# Mutating a nanobody against a DUF1902 domain

The target is the DUF1902 domain-containing protein from Rhodothermaceae bacterium.

Target sequence: MARTYSVTISVYEDGTLAITDSDITGLIIEVSSTEELLAELPRVASELLRLNHGLTDKEIAEAALIPQIIPVDDSVHQQITTALLSLPRQLGACVDHSHSPQYA

Starting nanobody, numbered sequentially rather than by an antibody scheme: EVQLQASGGGFVQPGGSLRLSCAASGATFSPGPAGWFRQAPGKEREFVSAILVRKRELHYYADSVKGRFTISRDNSKNTVYLQMNSLRAEDTATYYCAWSDKYYWSYEDLYWGQGTQVTVSS

All structures and binding effects here are computed predictions, not measurements.

## Step 1

Problem: What does Tyr107Pro do in the binder's CDR3?

Solution: Predicted binding is unchanged. Proline rests against the target's helical Leu48 and Leu51, but binder residues 107 and 108 lose their backbone hydrogen bonds to target Glu47. Proline has no backbone NH to donate, and its nonpolar contact may offset the loss.

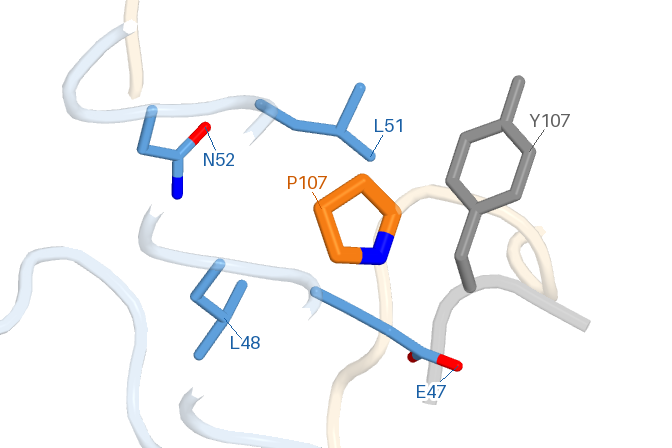
Tyr107Pro near target Glu47, Leu48 and Leu51, with the old side chain gray, the new one orange and target residues blue. Dashes in these pictures mark polar contacts in a single prediction; a bond that most other predictions lack is treated as absent in the text.

## Step 2

Problem: How does Leu58Gln fare in CDR2?

Solution: The modelled interface holds level. Leucine only grazes the target, whereas glutamine lies against its strand residue Thr20. Binder Arg54 gains a salt bridge to target Glu30, but binder Ala50 and Glu108 lose contacts, suggesting an even trade.

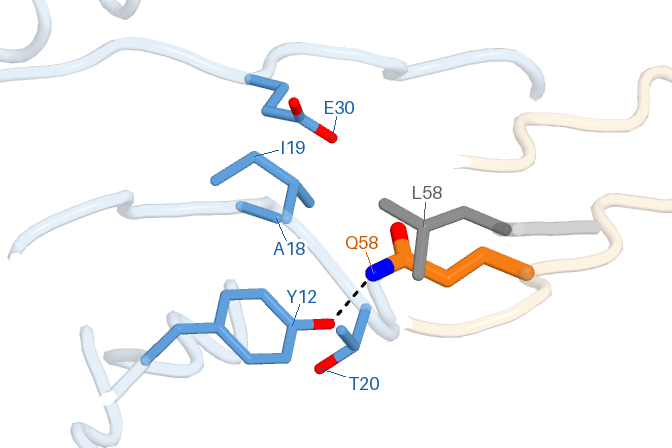
Leu58Gln near target Ala18, Thr20 and Glu30.

## Step 3

Problem: What follows from Pro33Gly/Tyr104Asn, in CDR1 and CDR3?

Solution: The pair matches the current lead in silico. Glycine gives up proline's contact with target Ile28. Asparagine keeps tyrosine's contacts with target Ile29 and Val44 and hydrogen-bonds to Glu40, so the ring appears dispensable here.

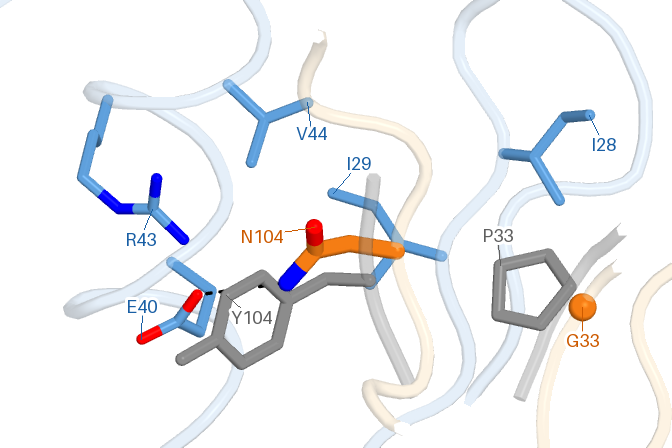
Pro33Gly/Tyr104Asn near target Ile28, Ile29, Glu40 and Val44.

## Step 4

Problem: What about Leu58Val/Tyr104Phe?

Solution: This variant is expected to be a weaker binder. Valine shortens a side chain that hardly reaches the target, and phenylalanine removes a hydroxyl near target Glu40. No reliable binding arrangement emerges, so contacts cannot explain the decline.

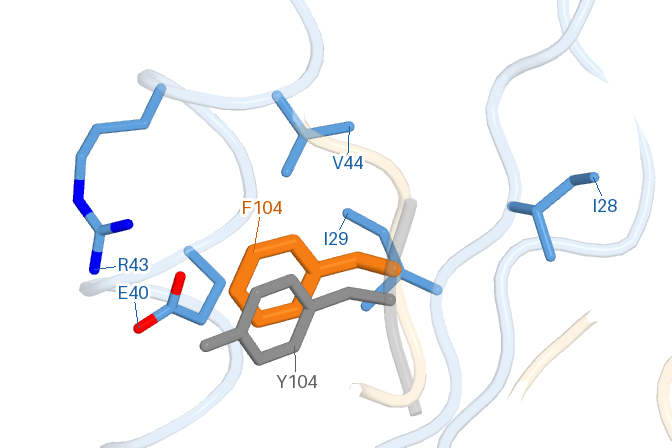
Tyr104Phe, overlaid on the earlier design's pose, near target Ile29, Glu40 and Val44.

## Step 5

Problem: How does CDR3 respond to Tyr103Thr/Tyr107Arg?

Solution: Predicted binding stays the same. Threonine replaces tyrosine's packing on target Glu30 with a backbone-to-backbone hydrogen bond, and binder Arg54 forms a salt bridge there. Arg107 merely brushes target Leu51 and Asn52, while the binder's backbone bonds to Glu47 disappear, perhaps cancelling the gains.

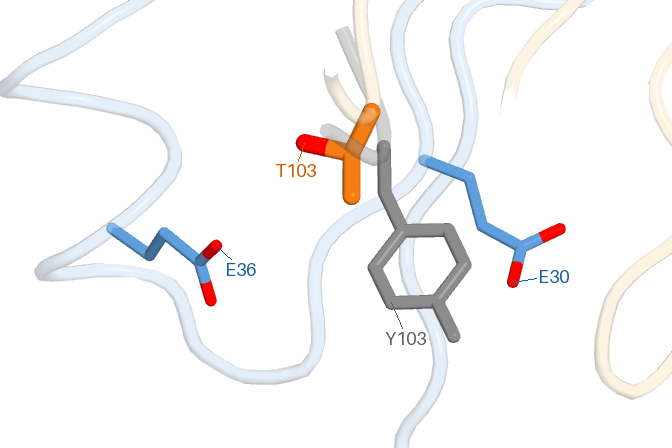
Tyr103Thr near target Glu30 and Glu36.

## Step 6

Problem: What is the effect of Pro33Ser/Leu58Tyr?

Solution: The modelled interface improves, and this becomes the current lead. Serine loses proline's contact with target Ile28. Tyrosine, unlike leucine, covers target Ala18, Thr20 and Glu30 and hydrogen-bonds to Glu30. A broad ring with a polar tip plausibly suits this mixed surface, though neither mutation is tested alone.

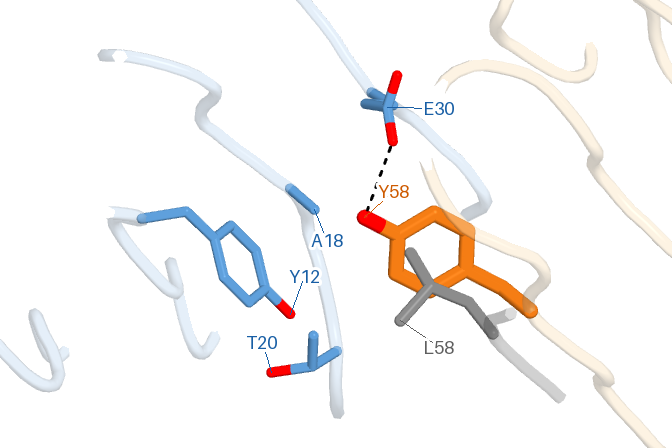
Leu58Tyr near target Tyr12, Ala18, Thr20 and Glu30.

## Step 7

Problem: What happens with Tyr104Thr?

Solution: Affinity is expected to stay similar. Threonine still meets target Ile29 and Val44 but loses Glu40, and binder Lys55 drops a backbone bond to target Glu30. A smaller side chain apparently suffices for this nonpolar patch.

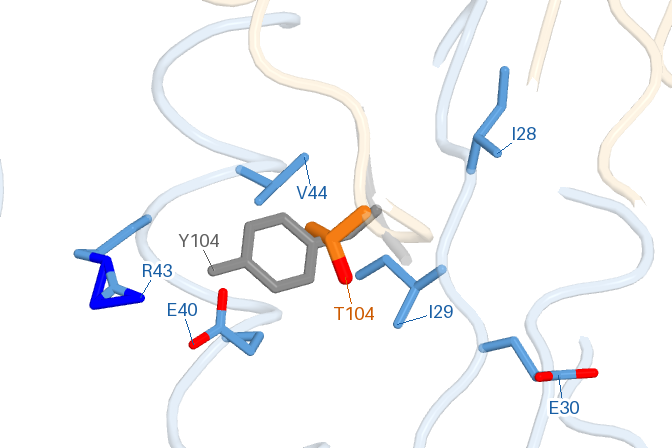
Tyr104Thr near target Ile29, Glu40 and Val44.

## Step 8

Problem: How does Tyr104Ile/Asp109Gly compare?

Solution: It ties with the current lead in silico. Isoleucine keeps target Ile29 and Glu40 and exchanges Val44 for Val31, one hydrophobic partner for another. Binder position 109 has no lasting target contact before or after.

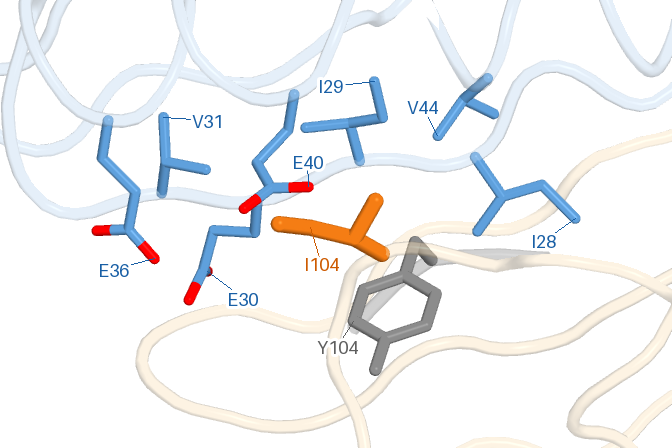
Tyr104Ile near target Ile29, Val31, Glu40 and Val44.

## Step 9

Problem: What comes of Tyr58Arg/Tyr104Ser?

Solution: Predicted binding is reduced. Arginine touches target Ala18 and hydrogen-bonds to Tyr12, but abandons Thr20 and Glu30. Serine keeps target Ile29 and bonds to Glu40, yet loses Val44. Thinner packing at either position could be responsible.

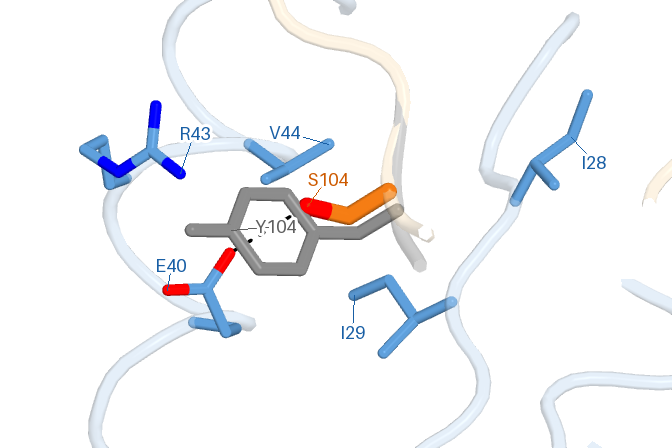
Tyr104Ser near target Ile29, Glu40 and Val44.

## Step 10

Problem: What does Leu52Arg do in CDR2?

Solution: The modelled interface deteriorates. Leucine lies across the target's Ile28, Ile29 and Glu30 loop, whereas arginine retains only Ile28 and forms no salt bridge. Binder Ser106 also loses its bond to target Glu47, despite gains elsewhere in CDR3. A charged group probably fits poorly beside the isoleucines.

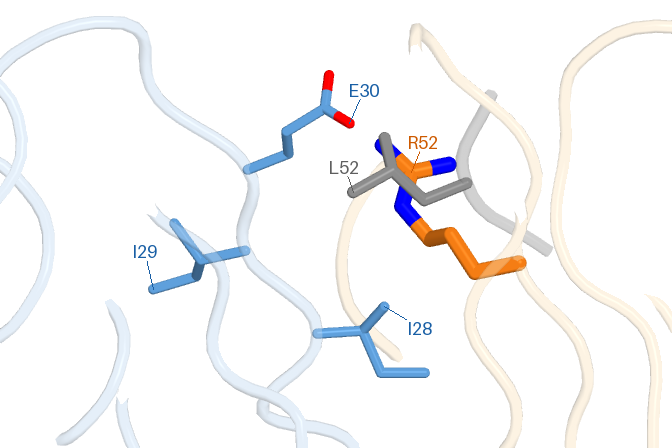
Leu52Arg near target Ile28, Ile29 and Glu30.

## Step 11

Problem: How does Arg56Tyr fare, also in CDR2?

Solution: It outperforms the current lead in silico and replaces it. Arginine touches target Tyr12 and forms a salt bridge with Asp14. Tyrosine spreads over Tyr12, Asp14 and Thr16, hydrogen-bonds to Asp14, and bonds through its backbone to Glu30. Wider coverage seems to outweigh the lost charge pair.

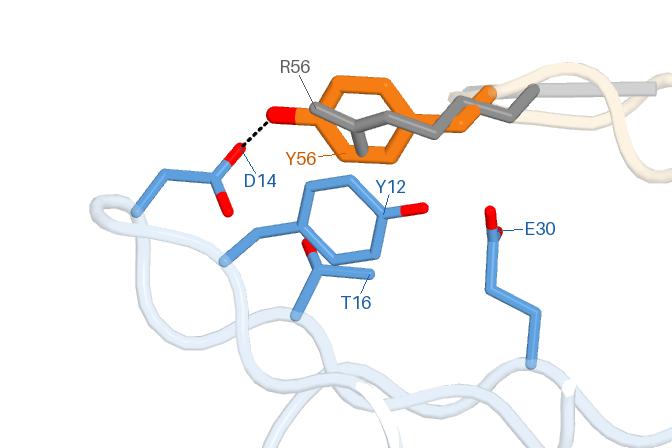
Arg56Tyr near target Tyr12, Asp14, Thr16 and Glu30.

## Step 12

Problem: What follows from Arg54Asn/Tyr56Val?

Solution: The variant is expected to be a much weaker binder. The mutations remove the arginine resting on target Glu30 and the ring covering Tyr12, Asp14 and Thr16. Both replacements may be too short, but the model finds no dependable pose to show this.

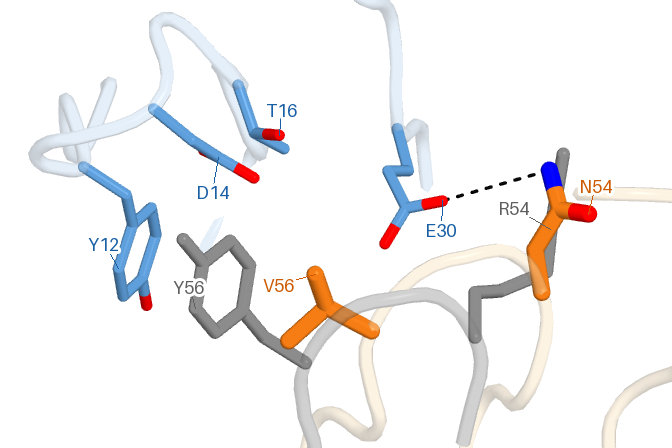
Arg54Asn/Tyr56Val near target Tyr12, Asp14, Thr16 and Glu30.

## Step 13

Problem: What about Arg54Pro/Glu108Thr?

Solution: Predicted binding is sharply reduced. In the current lead, binder Arg54 contacts target Glu30 and binder Glu108 contacts target Leu51. The variant cannot be placed with confidence, so the cause is uncertain, although proline could distort CDR2.

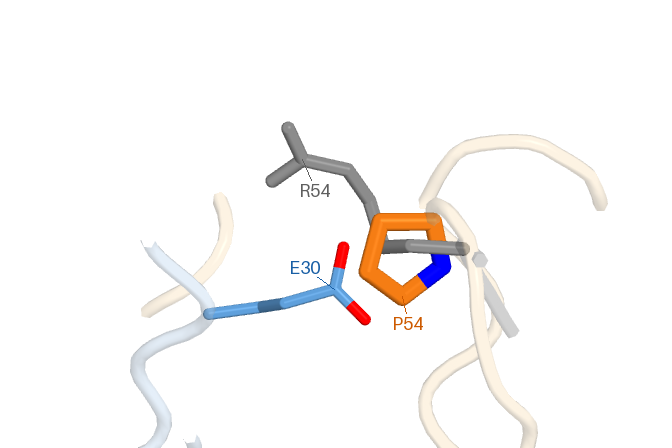
Arg54Pro near target Glu30.

## Step 14

Problem: How does the binder respond to Tyr56Asn/Trp105Leu?

Solution: The modelled interface deteriorates severely. Asparagine only skims target Tyr12 and Glu30, losing tyrosine's hydrogen bonds. Leucine touches target Ile28, but tryptophan's packing on Gly26 and backbone bonds to Gly26 and Asn52 vanish. Losing either ring might loosen its loop's hold.

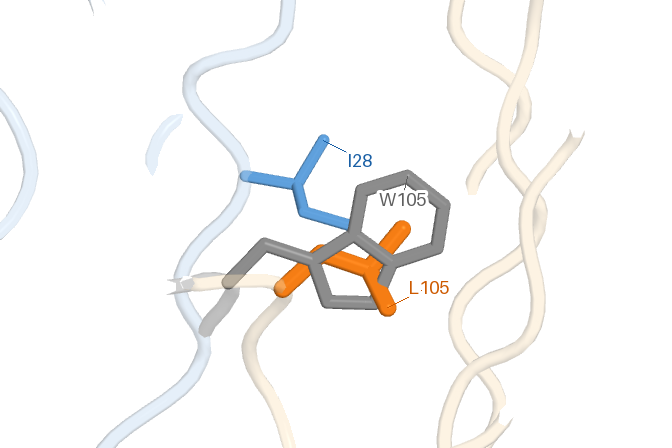
Trp105Leu near target Ile28, with the old binder overlaid on the new pose.

## Step 15

Problem: What does Tyr56Pro do?

Solution: It underperforms badly in silico, and no trustworthy pose emerges. Proline lacks tyrosine's aromatic face, its hydroxyl and a backbone NH, so it probably cannot sustain the contacts with target Tyr12, Asp14, Thr16 and Glu30.

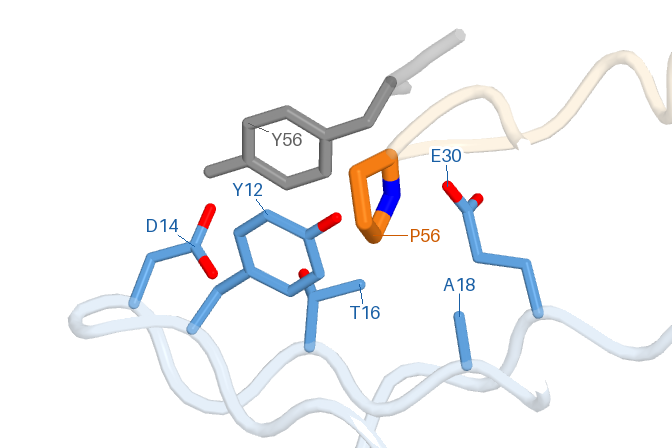
Tyr56Pro, overlaid on the earlier design's pose, near target Tyr12, Asp14, Thr16 and Glu30.

## Step 16

Problem: What is the effect of Ser33Thr/Tyr103Asp?

Solution: The pair is expected to enhance affinity and becomes the current lead. Threonine, like serine, scarcely reaches target Ile28. Aspartate keeps tyrosine's contact with target Ile29, adds Ile28, and swaps a hydrogen bond to Glu40 for one to Glu30's backbone. A short acceptor may suit that exposed backbone, though the mutations are not tested separately.

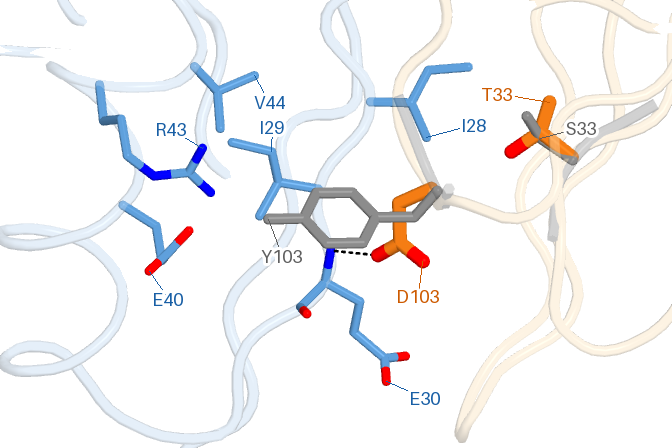
Ser33Thr/Tyr103Asp near target Ile28, Ile29, Glu30 and Glu40.

## Step 17

Problem: What happens with Tyr56Arg in this background?

Solution: It is expected to reduce affinity greatly. Arginine restores the salt bridge to target Asp14 and keeps the Tyr12 contact and backbone bond to Glu30. However, it loses packing on Asp14 and Thr16, and binder Asp103 leaves target Ile28. Ring coverage again appears to matter more than charge.

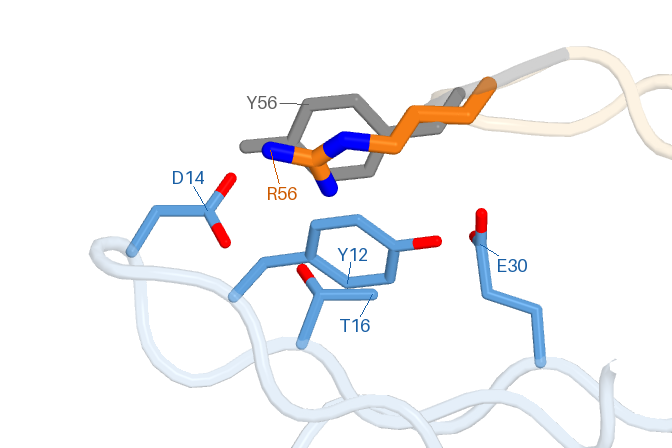
Tyr56Arg near target Tyr12, Asp14, Thr16 and Glu30.

## Step 18

Problem: How does Ser106Ile fare in CDR3?

Solution: Predicted binding is reduced. Serine touches the target's helical Leu51, and isoleucine adds Glu47. Binder Trp105 loses target Thr25, though several other contacts appear. The contacts give no clear explanation, but a bulky hydrophobe may be unwelcome beside the glutamate.

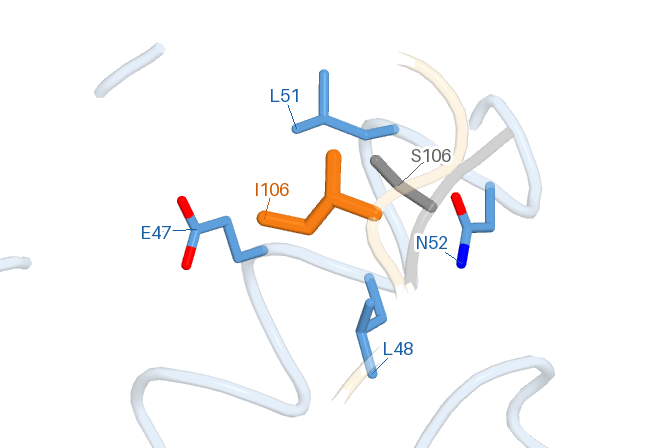
Ser106Ile near target Glu47 and Leu51.

## What the predictions favor

The best design, from step 16, carries Pro33Thr/Arg56Tyr/Leu58Tyr/Tyr103Asp relative to the start. Its interface is confidently modelled, and it is expected to be a much stronger binder.

Final sequence: EVQLQASGGGFVQPGGSLRLSCAASGATFSPGTAGWFRQAPGKEREFVSAILVRKYEYHYYADSVKGRFTISRDNSKNTVYLQMNSLRAEDTATYYCAWSDKDYWSYEDLYWGQGTQVTVSS

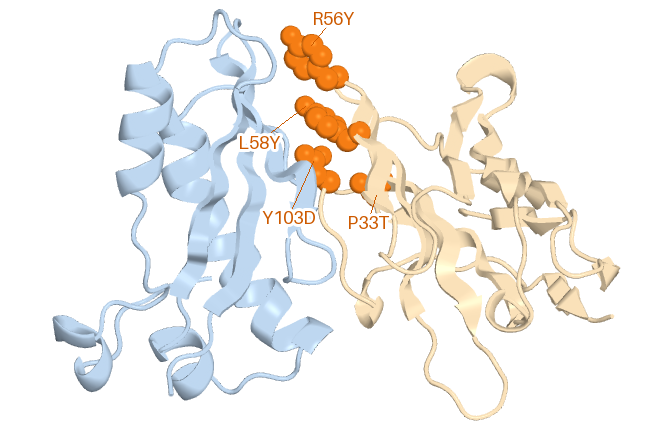
The final complex, with the target pale blue, the binder pale orange and side chains that differ from the start as orange spheres.

On the target's strands, the predictions favor aromatic rings with polar tips. The evidence is clearest for binder Tyr56, over target Tyr12, Asp14 and Thr16. Binder Tyr58 covers target Ala18, Thr20 and Glu30, while framework Tyr60 bonds to the backbone of target Ile19.

Along the target's Thr25 to Glu30 loop, they favor packing combined with backbone hydrogen bonds. The binder supplies hydrophobic Leu52 against Ile28, long Arg54 and short Asp103 at Glu30, and bulky Trp105 over Thr25 and Gly26, although only Leu52 among these is tested alone. Facing the target's helix, binder positions 104 and 107 tolerate several side chains, while 106 prefers serine to isoleucine.

The predictions argue against arginine at binder position 52, even with an acid nearby, and against replacing Tyr56. More tentatively, since those mutations come in pairs, they also discourage replacing Arg54, Tyr58 or Trp105.